# Fitting a minibinder to a greasy helix on a bacterial amidase

Covering an oily patch of protein is harder when charges surround it. On this N-acetylmuramoyl-L-alanine amidase from Enterobacteriaceae, the site was a largely helical stretch of aromatic and aliphatic side chains, interspersed with lysine, arginine and glutamate. A binder had to bury the grease without stranding the charges.

Target sequence: MNAHWSSKKSNFFRKNIKLLTKYLFFESQGIPDKVDIVSRLKTYGYSISGVETDDGYKALVRAFQLHFRQKNYDGIMDAETAAILYALLEKYFPGK

The starting binder had 68 residues and three helices: SPEAARRLARELDLFADQFAQGGRSFDEDKRRFRAILERSGLFSEARIERAMVRFERLLEALRRLAQQ

Folding the sequences together gives this model.
């Protein structure tokens, strides 16, 4: 059953509202702890070997940013990077 | 508060579903989105205004797609 809108337009809107909501929440309330972030990156499929050091963690975050936030890949987990990560997990790994 | 954050998440999910159905002007959608953020009590006015700028850009992107 097709709505009056294409499914592409509807999915585009839902994705962008969820992303905006997560960004706003993390900006105002703080991003999750490093342990939670690393767990989510592992769930998405990244290798987490080496994250016990600051340099290893920074490299992991930078690798994620190079795929999903190419304007800023400084290896610093910020509200926008976290919003992208958690939105991807909600979309592709629901319930995890 | 964690309860306020959970309530906000539910309201925004419902808002996104209702928006996808259509039938409202962009001005009404902007008012509803702002009201949801204001009711949450989680955001300063400055943060709400920044979110509204991003939301308006999203609506303009949808307008362009609808014209193709």

A script chose mutations in the binder, and each mutant was compared with the parent, the best design so far. All structures and effects came from computational prediction, and none was measured.

## F to Y at position 33, F to H at position 43

The predicted effect of this pair was negative. Binder F33, in helix 2, had rested on target L20, and F43, in a loop, on target L24 and S28. The mutant had no reliable placement. Both mutations added polarity against leucines, a plausible cost, though their shares could not be separated.

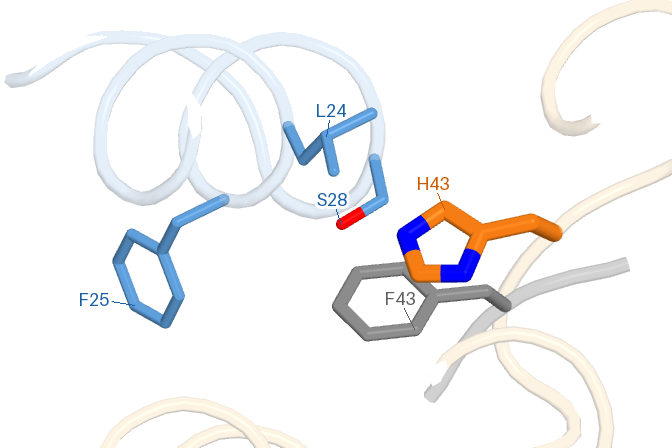
F to H at position 43 near target L24, F25 and S28, with the old side chain gray, the new one orange and target residues blue. In every panel, a dashed line is a polar contact in that particular model; the discussion ignores those that don't recur across predictions.

## A to V at position 20, R to Y at position 54

These mutations left predicted binding about level. In helix 1, valine reached target S10, which alanine had only grazed. In helix 3, tyrosine kept target L20 but gave up arginine's contact with Y23 and salt bridge to E80. Gain and loss may have cancelled.

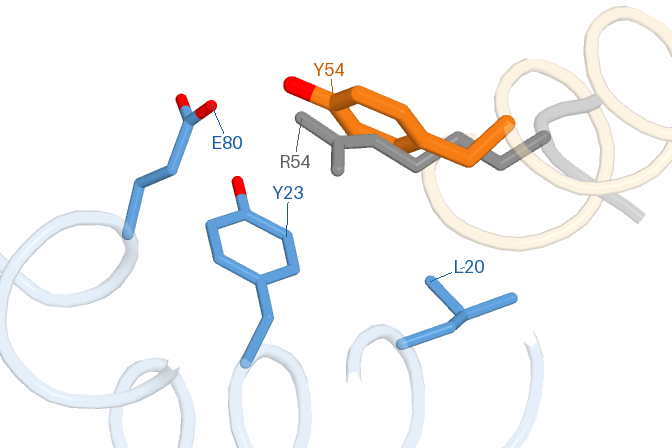
R to Y at position 54, with target L20, Y23 and E80.

## L to I at position 58

This mutation was expected to help, and the mutant became the parent. Leucine in helix 3 had touched target F12, F13, N16 and I17, whereas isoleucine lay against N16 and L20. Elsewhere, binder F19 reached target S10 and binder L62 reached K9, while binder L37 and R47 lost packing. Branching nearer the backbone may have reseated the helix, but the contacts gave no clear explanation.

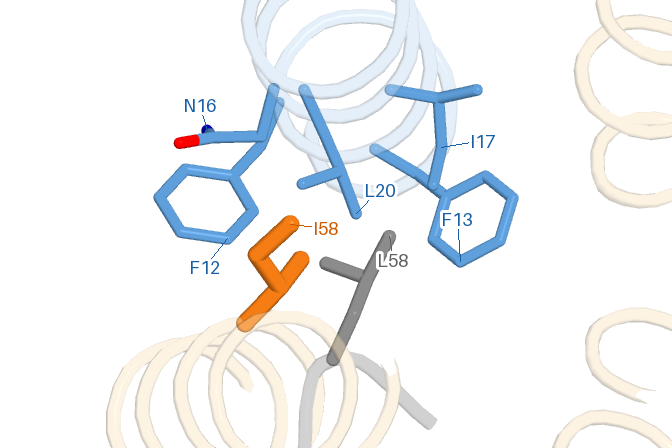
L to I at position 58, with target F12, F13, N16, I17 and L20.

## R to K at position 54

The predicted effect was neutral. Like arginine, lysine laid its hydrocarbon stem along target L20 and Y23 and paired its positive tip with E80.

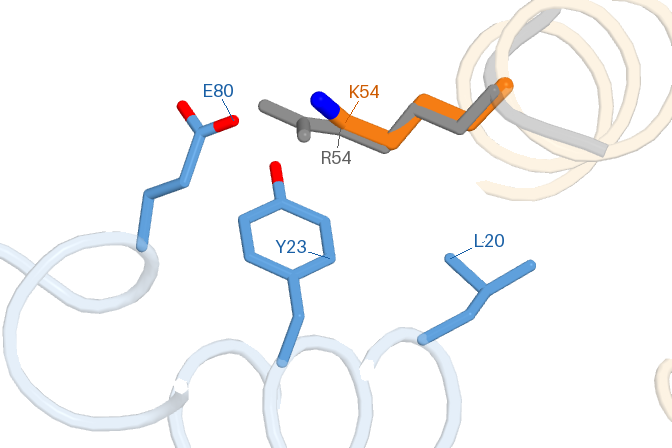
R to K at position 54, with target L20, Y23 and E80.

## F to Q at position 43, F to M at position 55

By the model, this mutant was about as likely to bind as its parent. Glutamine only brushed target L24 and S28. Methionine in helix 3 kept target I17 but lost F13 and L20. New contacts may have compensated: binder I58 reached target F13, and binder F26 and L62 met target W5.

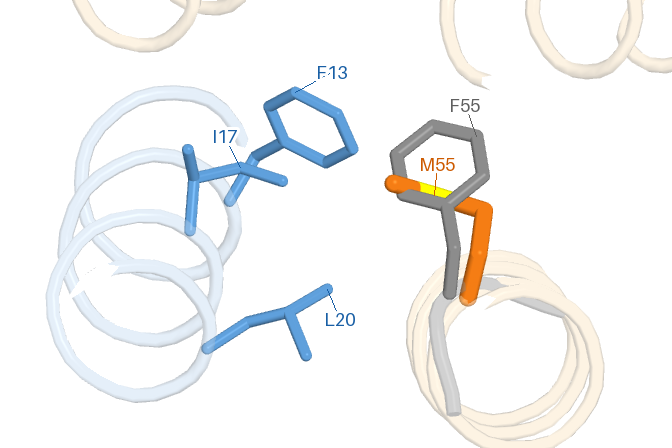
F to M at position 55, with target F13, I17 and L20.

## F to A at position 33, L to I at position 65

The predicted effect was strongly negative, and no dependable complex emerged. Alanine removed the ring that had covered target L20, while isoleucine reshaped a helix 3 contact with target K8 and F12. Either could have been responsible, although both mutants that altered binder F33 fared poorly.

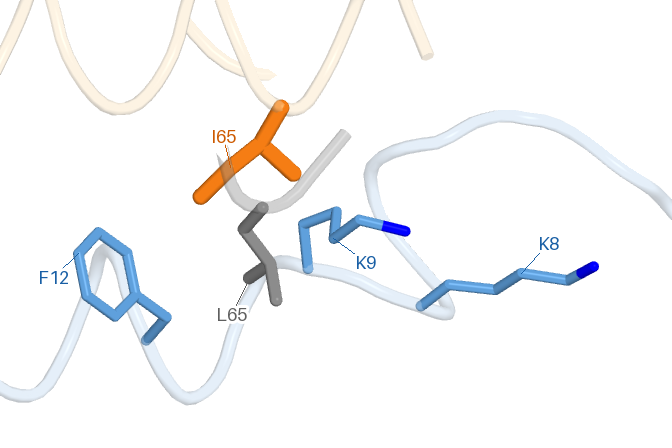
L to I at position 65, with target K8, K9 and F12.

## R to K at position 54, A to L at position 61

Together, these were expected to hurt. Lysine still lay on target L20 and Y23, but this time without the E80 salt bridge. Leucine in helix 3 touched target F12, as alanine had. Since lysine alone had been neutral, the added bulk may have sat poorly in this combination.

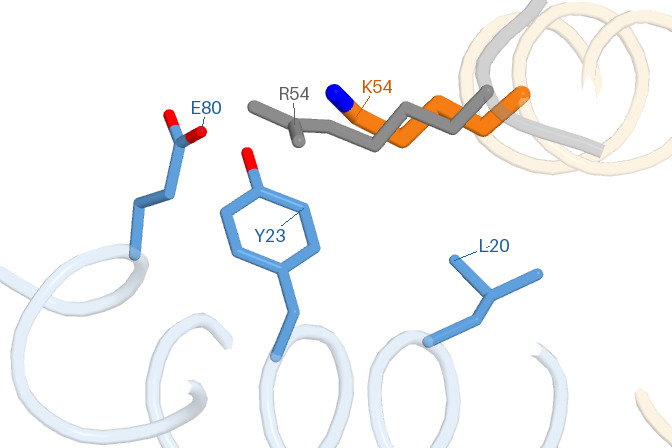
R to K at position 54, with target L20, Y23 and E80.

## A to K at position 51

This single mutation made the design far less likely to bind, by the model. Alanine in helix 3 had nestled against target L24, and with lysine the binder found no convincing placement. A long, charged side chain probably could not fit into that close, oily contact.

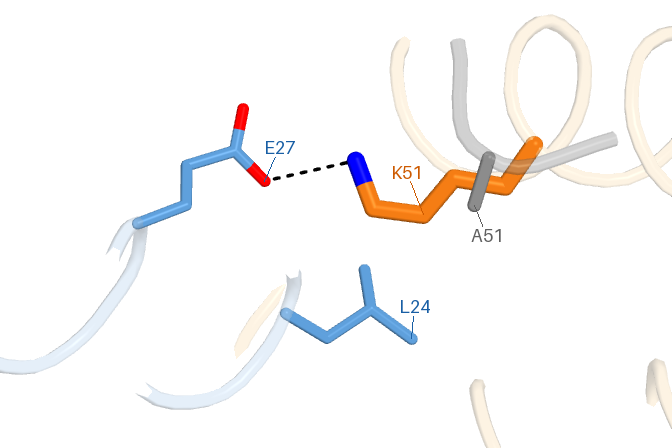
A to K at position 51, with target L24 and E27.

## R to Y at position 47, L to I at position 62

The predicted effect of these helix 3 mutations was negative. Arginine had formed a salt bridge with target E27 and a hydrogen bond to its backbone. Tyrosine touched L24 and E27 and hydrogen bonded to the latter, but offered no charge. Position 62 traded target K9 and F12 for W5 and F13. The whole binder shifted, bringing its D13 near the like-charged target E90, so several causes were possible.

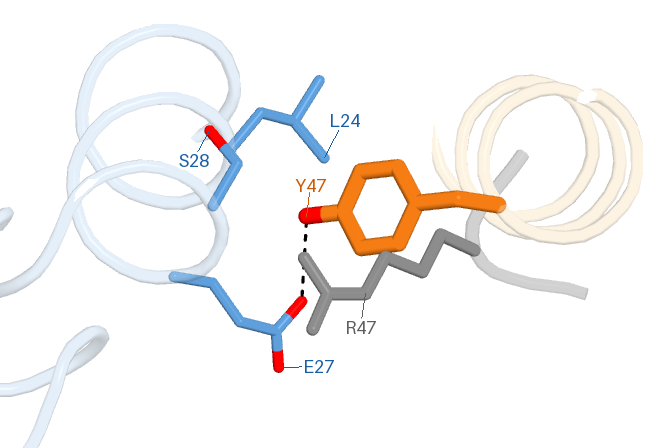
R to Y at position 47, with target L24, E27 and S28.

## L to M at position 65

Predicted binding hardly changed. Flexible methionine kept target K8 and F12 and added K9, while contacts elsewhere came and went.

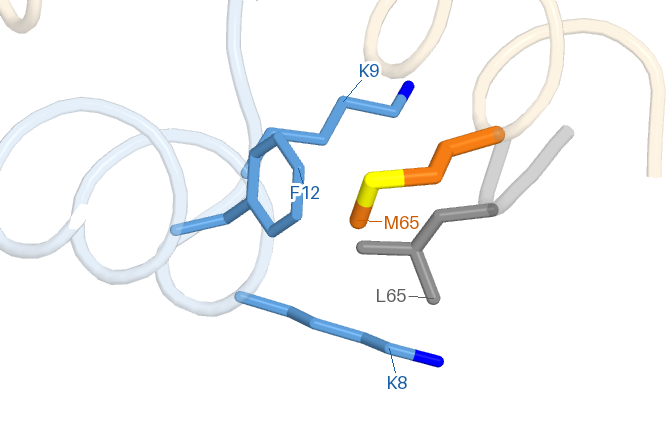
L to M at position 65, with target K8, K9 and F12.

## F to W at position 19, I to M at position 58

This pair was expected neither to help nor to hurt. Tryptophan in helix 1 added target K9 to phenylalanine's S10 and F13. Methionine kept target N16 and exchanged L20 for F13 and I17. Binder D13 gained a salt bridge to target R14, but binder A61 and L65 left target F12, perhaps offsetting the gains.

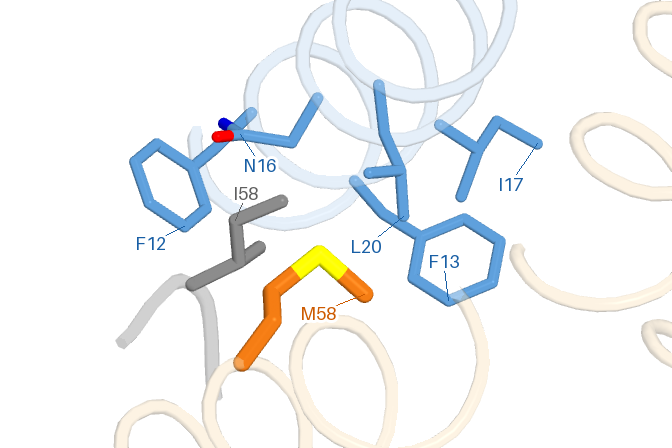
I to M at position 58, with target F12, F13, N16, I17 and L20.

## A to V at position 20, I to N at position 58

These mutations were expected to hurt badly. Valine again met target S10, while asparagine kept N16 and lost L20. Valine had been tolerated in an earlier pair, so the likelier cause was asparagine, whose amide would be costly to bury among hydrophobic side chains.

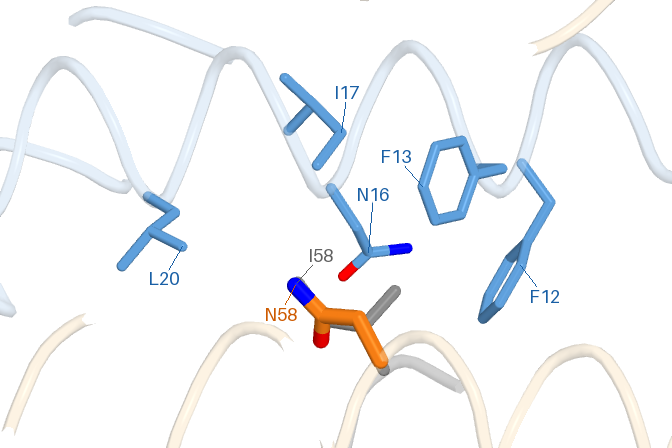
I to N at position 58, with target F12, F13, N16, I17 and L20.

## F to Y at position 15, F to P at position 55

By the model, this mutant was much less likely to bind, and its placement was uncertain. Binder F15, in helix 1, had touched target F13, and binder F55 had covered F13, I17 and L20. Proline lacks the backbone NH that a helix needs and may have disrupted helix 3, though tyrosine's hydroxyl could also have contributed.

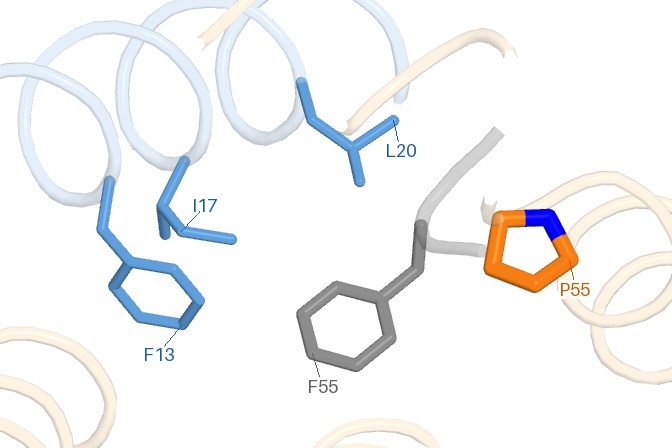
F to P at position 55, with the mutant overlaid on the parent's pose beside target F13, I17 and L20.

## F to E at position 19, A to L at position 61

The predicted effect was roughly neutral. Glutamate lost target S10 but stayed against F13 and formed a salt bridge with K9, suggesting that this edge could accept a charge. Leucine again touched target F12, so bulk at position 61 did not always bring a net penalty.

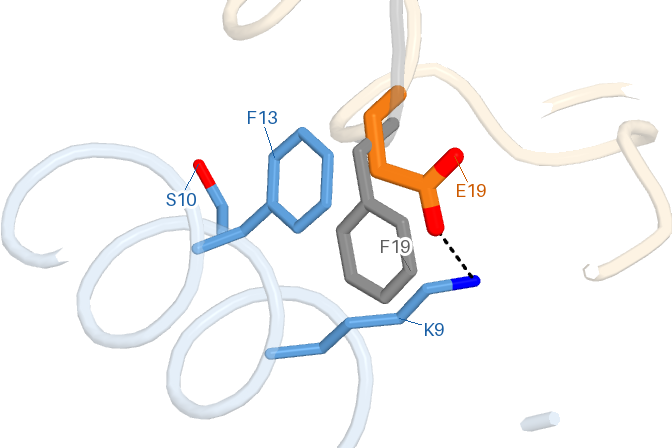
F to E at position 19, with target K9, S10 and F13.

## D to N at position 13, F to V at position 55

Predicted binding stayed close to the parent's. Asparagine in helix 1 settled against target K18, which aspartate had only skimmed. Valine lost target F13 and I17 and scarcely reached L20. Binder I58 moved onto target F13 and binder D17 paired with K18, possibly making up for the missing ring.

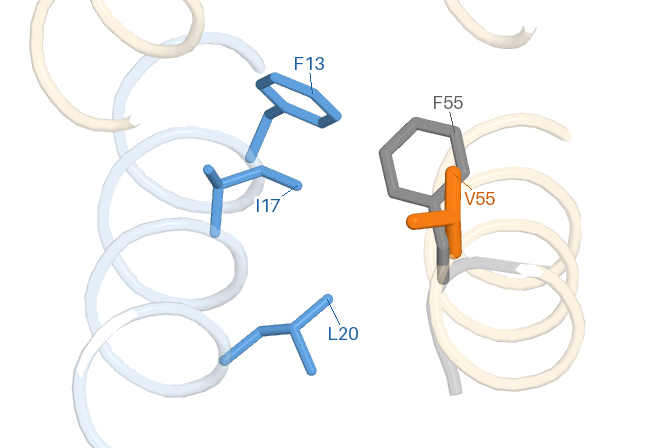
F to V at position 55, with target F13, I17 and L20.

## A to V at position 9, A to G at position 61

The predicted effect was positive, and this mutant became the parent. Alanine at position 9, in helix 1, had made no lasting contact, but valine reached target T21 and F25. Glycine nearly withdrew from target F12, while binder F19 and L62 gained target W5 and binder I58 gained F13. Extra hydrophobic burial by valine was a plausible reason, but neither mutation was tested alone.

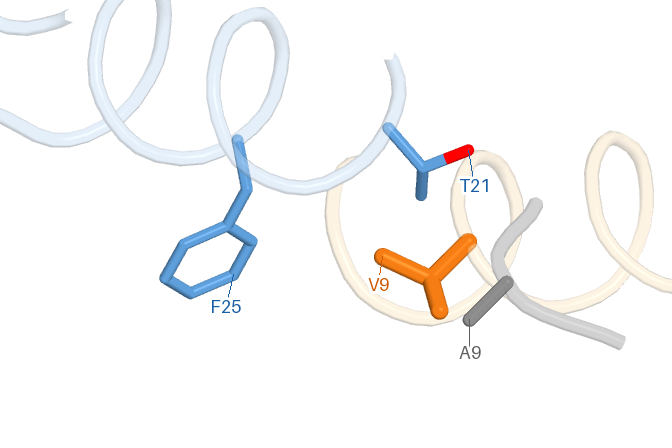
A to V at position 9, with target T21 and F25.

## A to E at position 20, R to K at position 54

This mutant was more likely to bind, by the model, and replaced the parent. Alanine had only grazed target W5, S10 and R14. Glutamate packed against W5 and S10, made a backbone hydrogen bond with W5, hydrogen bonded to S10 and formed a salt bridge with R14. Lysine preserved arginine's contacts with target L20, Y23 and E80. Because lysine alone had been neutral in an earlier parent, glutamate probably supplied the gain.

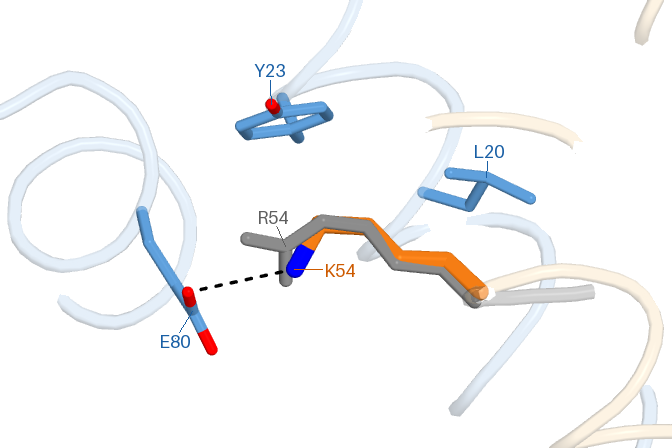
R to K at position 54, with target L20, Y23 and E80.

## P to G at position 2, Q to A at position 67

These mutations near the binder's ends made little predicted difference. Position 2 only brushed target Q29 before and after, and position 67 held no steady contact in either form.

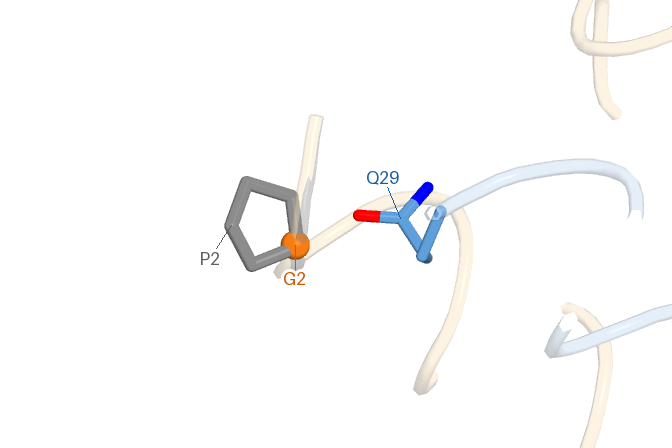
P to G at position 2, with target Q29.

## D to N at position 29

Removing this charge from helix 2 had a neutral predicted effect. Neither side chain engaged the target consistently.

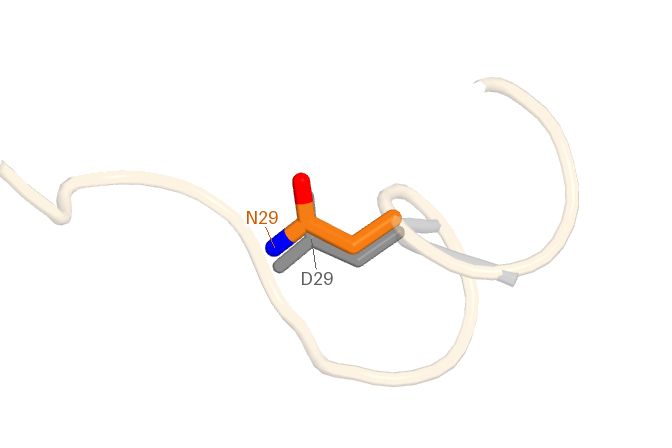
D to N at position 29, with no target residue close enough to draw.

## What the predictions favored

The best design carried V9, E20, K54, I58 and G61. It had a confidently modelled interface and was predicted to be far more likely to bind than the start.

Final sequence: SPEAARRLVRELDLFADQFEQGGRSFDEDKRRFRAILERSGLFSEARIERAMVKFERILEGLRRLAQQ

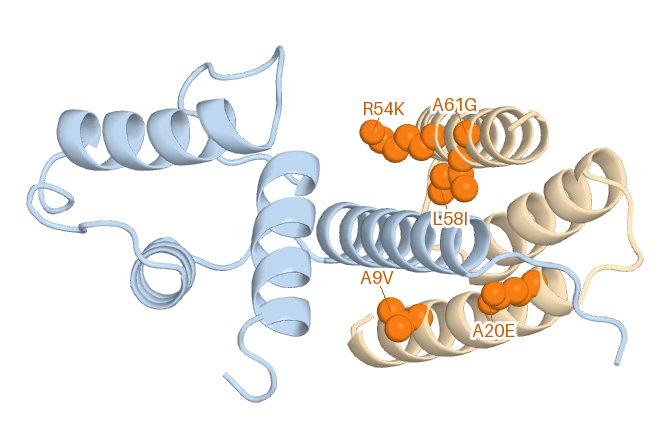
The final complex, with the target pale blue, the binder pale orange and mutated side chains as orange spheres.

The predictions favored a hydrophobic center. Binder I58 covered target F13, N16, I17 and L20, with binder F33 also on L20 and binder L62 and L65 on F12. Binder V9, introduced together with G61, extended the coverage to target T21 and F25.

At the rim, they favored complementary charges: binder D17 and E20 for target R14, binder R47 for E27, and lysine or arginine at position 54 for E80. Binder positions 19, 43 and 55 tolerated some changes in company with other mutations.

The clearest thing to avoid was lysine at position 51, where a small side chain suited target L24. On the less direct evidence of paired mutations, the predictions also argued against a polar residue at 58, proline at 55, and replacing the phenylalanine at 33.